# A nanobody against a bacterial STAS domain-containing protein

Target sequence: MSHIERKDGVVTMKPGVDIVASQCVGLKKEFLEIINSGEKKISIDLSETEMIDSSGIGLLISIRNSLANNGGGEIELIHLSDDLRQLFKVMRLDNHFTIR

Starting nanobody (VHH): QVQLVESGGGLVQAGGSLRLSCAASESTSGIASMGWFRQAPGPEREFVATILLNPGYTYYRNSVKGRFTISRDNAKNTVYLQMNNMKPEDTAVYYCAASEGYTLRKEANWEYWGQGTQVTVSS

Co-folded model of the target and the binder:
């Protein structure tokens, strides 16, 4: 179940699912609605995300680019599992996102 | 549906080498990760090595780094595990696994599993 919290000028969005091809259309729609509403800082809570595939990586990069094109700042990823944290390092994705 | 078949297991003396093969029954175009797990007597399989298909990044259990190498042959839909300088603690049933997502070491994230091949290292 996705969840959105707004606090201190940051929108925290928790997908609540794996970020894989079957989920990407719905997740993209949710993120674009956040960006189009004028939000400038997005945090993505990955606490209920165990897996990501190539479509999911592409989605995260697309969202980062869309936020930048709309005058937004940074995308932050939080609460990654140890496995996902290591995966992002192996794939050199920590150069594209702030990982906390 | 992807089916995985391991081969190359057997008996080897400590310090020796074995090469395991894992053949996929069909194209791996929908597969993002392939890897090897092993199970000695006990309830859980232990992570050994992962290769992320495209671009080919690899990741290893610390105890096998420098001794084991995972590789792939795209033309044959086959992944290999080259095991060098083997030790008695490497004795286990080795399983090939595959996932449609990118994953490294967490057993629960792997959807497809082979039947296993026995590897025994004598001292």
């Amino acid at each position: 179940m996705s969840h959105i919290e707004r606090k201190d000028g940051v929108v925290t969005m928790k997908p609540g699912v794996d970020i894989v091809a079957s989920q990407c259309v719905g997740l993209k729609k949710e993120f674009l609605e956040i960006i189009n509403s004028g939000e400038k800082k997005i945090s993505i809570d990955l606490s209920e995300t165990e897996m990501i595939d190539s479509s999911g990586i592409g989605l995260l990069i697309s969202i980062r680019n869309s936020l930048a094109n709309n005058g937004g700042g940074e995308i932050e990823l939080i609460h990654l599992s140890d496995d996902l944290r290591q995966l992002f390092k192996v794939m050199r994705l920590d150069n594209h996102f702030t990982i906390r | 549906q992807v089916q995985l078949v391991e081969s190359g297991g057997g008996l080897v003396q400590a310090g020796g080498s074995l090469r395991l093969s894992c053949a996929a029954s069909e194209s791996t175009s929908g597969i993002a990760s392939m890897g090897w797990f092993r199970q000695a007597p006990g309830p859980e399989r232990e992570f050994v090595a992962t290769i992320l298909l495209n671009p080919g990044y690899t990741y290893y259990r610390n105890s096998v780094k420098g001794r084991f190498t995972i590789s792939r042959d795209n033309a044959k839909n086959t992944v290999y595990l080259q095991m060098n300088n083997m030790k008695p603690e490497d004795t286990a049933v080795y399983y090939c696994a595959a996932s449609e997502g990118y994953t490294l070491r967490k057993e629960a994230n792997w959807e497809y599993w082979g039947q296993g091949t026995q590897v025994t290292v004598s001292s």

The site on the STAS domain-containing protein comprised loop residues E50, M51, I52, D53 and R92 and helical residues S54, I57, D83, Q86, L87, V90 and M91. The starting nanobody met it with CDR2 and CDR3. Numbering runs sequentially along each chain and follows no antibody scheme.

All structures here were computed, and every change in binding was predicted rather than measured. Each mutant was built on, and compared with, the best design so far, called the reference.

## Y102K

Y102, in the binder's CDR3, made a backbone-to-backbone hydrogen bond with target I52 and packed against D53, S54, I57, L87 and M91. Predicted binding under Y102K was severely impaired. The mutant could not be placed reliably, probably because a charged amine suited this largely hydrophobic patch poorly.

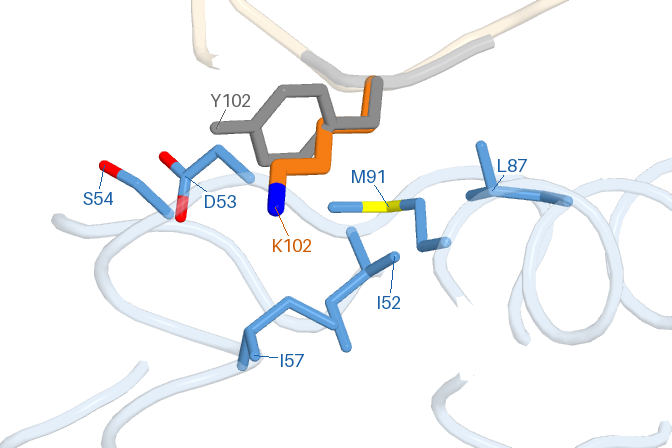
Y102K laid onto the earlier design's pose near target I52, I57, L87 and M91, with the old side chain gray, the new one orange and target residues blue. Throughout, dashed lines are the polar contacts of just the one model drawn; the description keeps to bonds found in a majority of the models.

## Y102L and L104I

Y102L was paired with a change at CDR3 residue L104, which packed against target Q86 and L87 and hydrogen-bonded to D83 through its backbone. Introduced into the reference, the pair produced a large loss in predicted binding. No dependable pose emerged, and this mutant alone could not show which change was responsible.

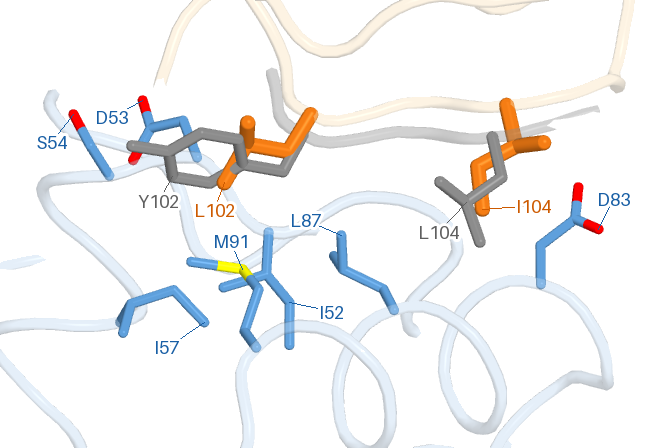
Y102L and L104I, with target I52, I57, D83, L87 and M91.

## Y57W

Y57, in the binder's CDR2, rested on target V90 and M91. The predicted result for Y57W was a large loss relative to the reference. The binding mode became uncertain, perhaps because the larger indole did not fit against these helical residues.

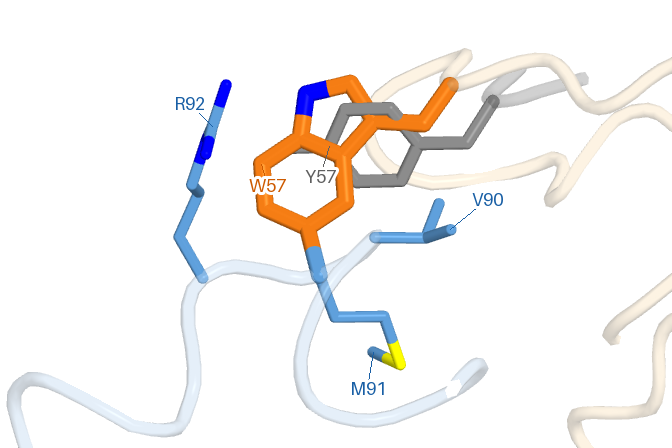
Y57W, with target V90, M91 and R92.

## T58Y

T58, also in CDR2, only grazed target V90. Predicted binding under T58Y was essentially preserved, and the reference stayed. Tyrosine made equally little contact, suggesting that this side chain contributed little to the interface.

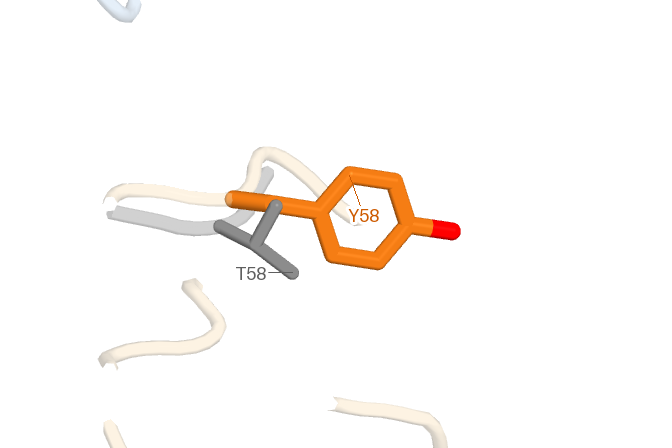
T58Y, with no target residue near enough to draw.

## R105T

R105, in CDR3, hydrogen-bonded to target D83 through its backbone. Introduced into the reference, R105T produced a gain in predicted binding and was carried forward. Threonine kept the backbone bond and added a side-chain bond to D83. Its short hydroxyl was apparently better placed to reach the carboxylate than the long arginine, which had formed no salt bridge.

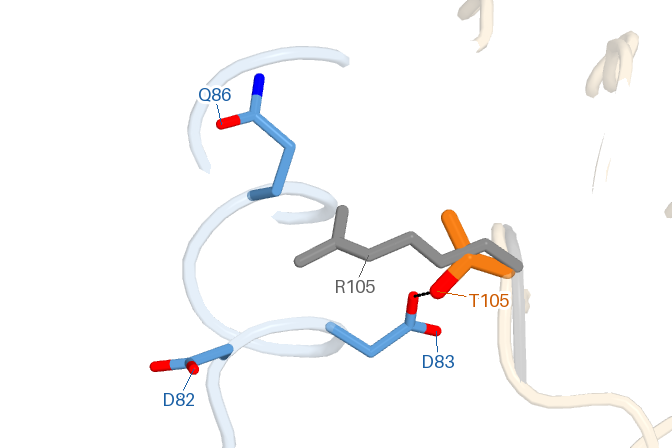
R105T, with target D82, D83 and Q86.

## A32E

A32, in the binder's CDR1, had no consistent contact with the target. For A32E, the computed result was a gain, and this mutant became the reference. Glutamate packed against target D53 and S54 and hydrogen-bonded to both the backbone and side chain of S54. These bonds seemingly outweighed repulsion from the nearby D53 carboxylate.

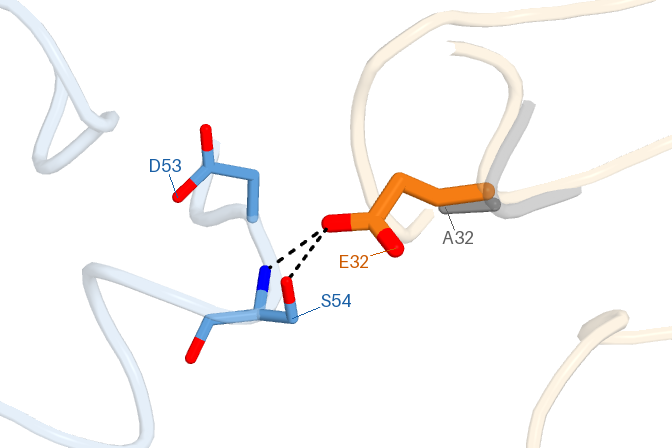
A32E, with target D53 and S54.

## Y59F and Y102F

Two binder tyrosines lost their hydroxyls: Y59 in CDR2, which by now touched target Q86 and V90, and Y102, on the patch around I57, L87 and M91. Predicted binding under the pair was impaired. F102 kept all of the tyrosine's contacts and binder T103 gained one with M51, but F59 no longer reached V90. That lost packing may have mattered, although neither change was tested alone.

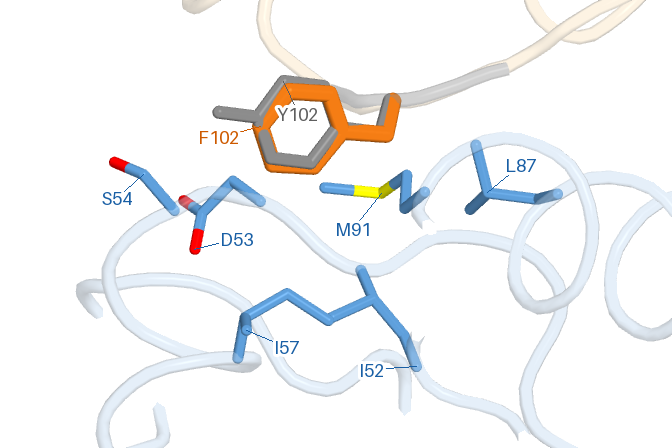
Y102F, with target I52, I57, L87 and M91.

## N109H

N109, in CDR3, lay against target M51. Introduced into the reference, N109H produced about no net change in predicted binding and was not kept. Histidine retained M51 and added packing and a hydrogen bond with E50, while binder L104 lost its backbone bond to D83. The two effects may have cancelled.

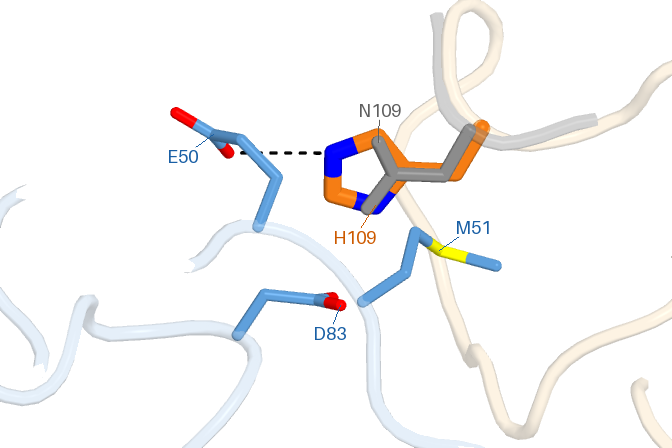
N109H, with target E50, M51 and D83.

## Y102W

Binder Y102, still bonded to the target I52 backbone and packed against I57, L87 and M91, was changed to tryptophan. The predicted result was a large loss relative to the reference. No trustworthy pose was found. Tryptophan is hydrophobic, so its size or shape was the likelier problem.

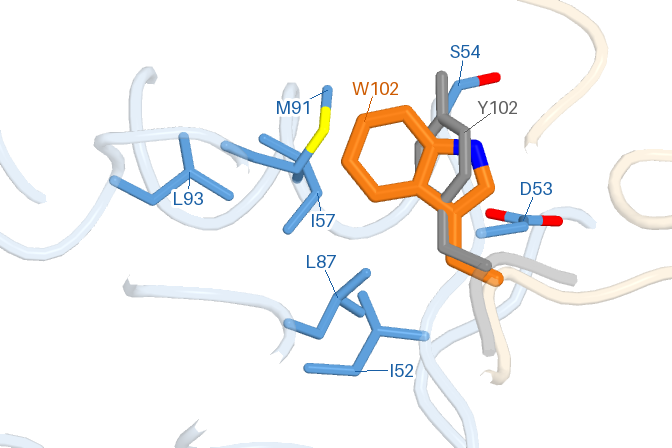
Y102W, with target I52, I57, L87, M91 and L93.

## L104P

Binder L104 touched target Q86 and L87, with its backbone bonded to D83. Predicted binding under L104P was severely impaired, and the complex could not be modelled with confidence. Proline has no amide hydrogen to donate and restricts the backbone, so it plausibly disrupted both the D83 bond and the loop's shape.

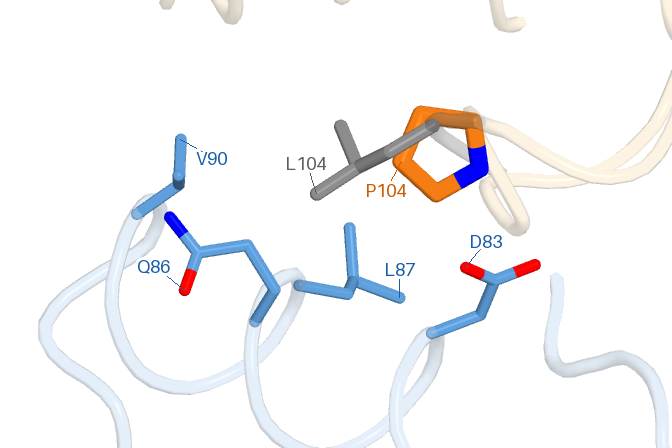
L104P, with target D83, Q86, L87 and V90.

## G101K

G101, in CDR3, lightly brushed target M51, I52 and D53. Introduced into the reference, G101K produced a loss in predicted binding. Lysine packed against V20 and M51, but binder T103 and L104 lost their hydrogen bonds to D83. Accommodating a long side chain may have shifted the loop.

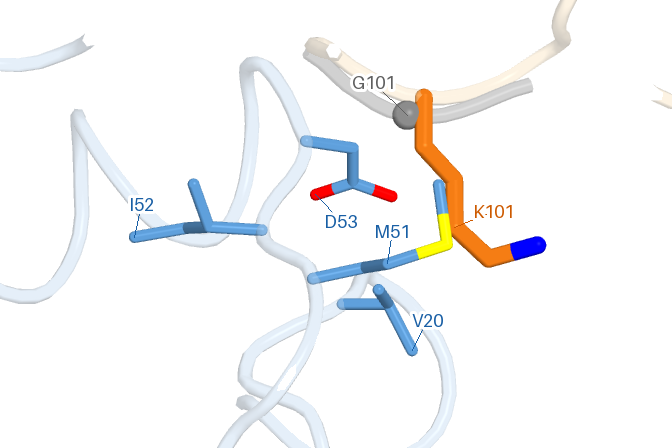
G101K, with target V20, M51, I52 and D53.

## Y59D

Binder Y59 packed against target Q86 and V90. For Y59D, the computed result was a large loss relative to the reference. Aspartate made no lasting contact. Binder Y57 gained a hydrogen bond to Q86 and L104 gained packing on D83, but E32 lost its D53 contact and its bond to the S54 backbone. Removing the ring apparently let the whole binder shift.

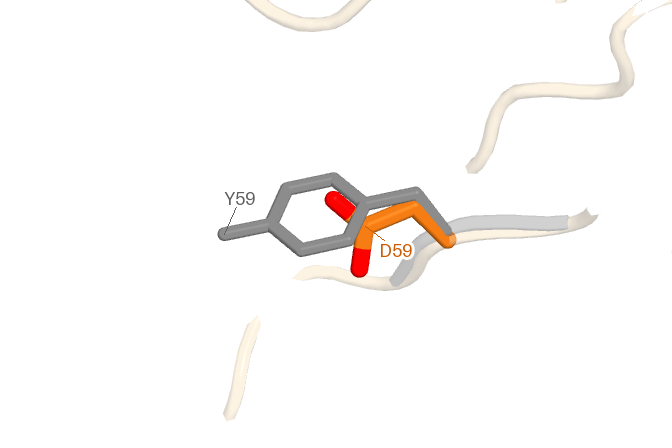
Y59D, with the old binder laid onto the new pose and no target residue near enough to draw.

## Y102L

Binder Y102, which spanned target D53, S54, I57, L87 and M91, was changed to leucine, this time alone. Predicted binding under Y102L was improved, and the mutant became the reference. Leucine kept the I52 backbone bond and the packing on D53, L87 and M91 while giving up S54 and I57. Binder K106 gained a backbone bond to D83.

A compact hydrophobic side chain may have let the loop settle better. The result also cast suspicion on L104I in the earlier pair, although that mutant lacked R105T and A32E.

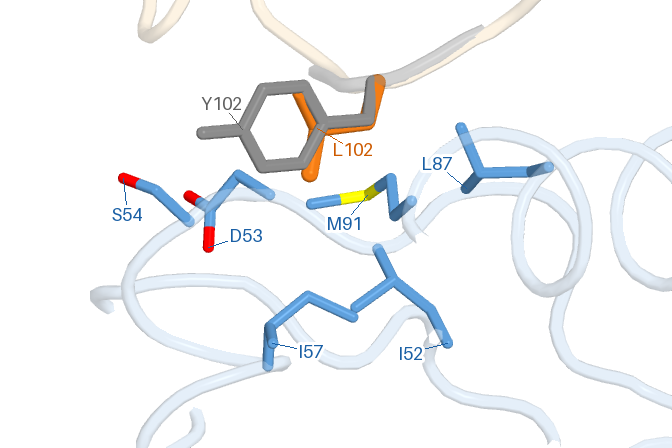
Y102L, with target I52, D53, S54, I57, L87 and M91.

## G101M

Binder G101 still made only glancing contact with target M51, I52 and D53. Introduced into the reference, G101M produced a loss in predicted binding. Methionine packed against those residues and V20, and binder L102 reached I57. However, L104 and K106 lost their backbone bonds to D83, and K106 lost its salt bridge to target E50. As with lysine, extra packing seemed to cost polar contacts further along CDR3.

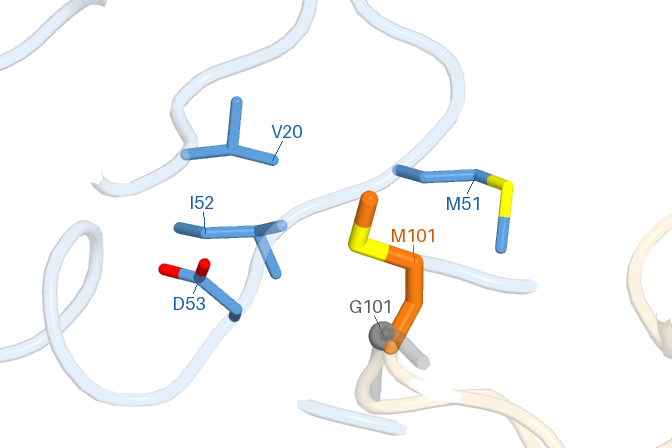
G101M, with target V20, M51, I52 and D53.

## G101A and A108R

Binder G101, at the edge of the target's M51–D53 loop, was changed together with A108, a CDR3 residue without stable target contact. The predicted result was a gain over the reference, and both changes were carried forward. A101 packed against M51, R108 formed a salt bridge with E50, and binder N109 gained packing on E50. K106 lost its own E50 bridge, and both K106 and T103 lost bonds to D83.

Unlike the longer residues tried at 101, alanine left the L104 backbone bond intact. Its small size and the new salt bridge could each have helped, but their contributions were not separated.

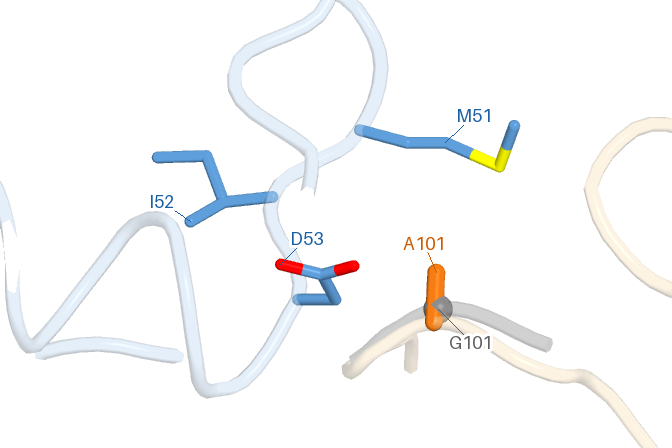
G101A, with target M51, I52 and D53.

## M34V and Y57I

Binder M34, in CDR1, had no regular contact with the target, while Y57 lay on target V90 and M91. Predicted binding under the pair was roughly preserved, so the reference stayed. V34 remained off the interface, I57 kept both contacts, and binder T103 regained its bond to D83. An aromatic ring at 57 thus appeared dispensable, at least alongside M34V.

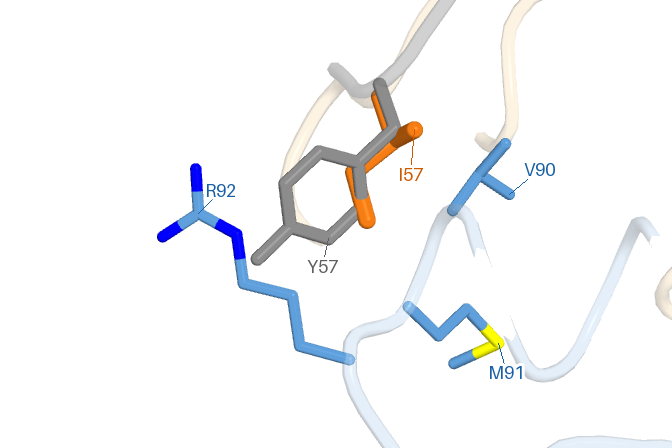
Y57I, with target V90, M91 and R92.

## Final design

The best design carried A32E, G101A, Y102L, R105T and A108R. Its predicted binding was far better than that of the starting nanobody, and its interface was modelled with confidence.

Final sequence: QVQLVESGGGLVQAGGSLRLSCAASESTSGIESMGWFRQAPGPEREFVATILLNPGYTYYRNSVKGRFTISRDNAKNTVYLQMNNMKPEDTAVYYCAASEALTLTKERNWEYWGQGTQVTVSS

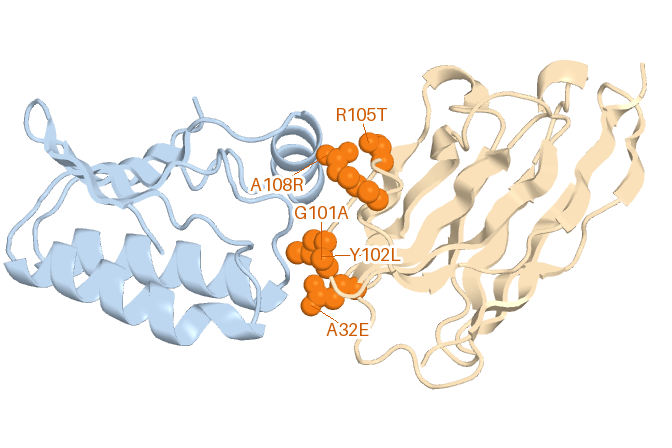
The final complex, with the target pale blue, the binder pale orange and side chains that differ from the start as orange spheres.

## What the predictions favored

The predictions favored moderately sized hydrophobic side chains over target L87, V90 and M91: leucine at binder 52, 102 and 104, tyrosine or possibly isoleucine at 57, and tyrosine at 59. Polar contacts surrounded this core. The backbone of 102 bonded to target I52, the 104 backbone and T105 held D83, E32 bonded to S54, and R108 and N109 engaged E50. Position 101, beside target M51, was best kept small.

They disfavored tryptophan at 57 or 102, lysine at 102, aspartate at 59, proline and perhaps isoleucine at 104, and long side chains at 101. Added contacts brought no predicted gain when they came at the cost of the bond between the L104 backbone and target D83.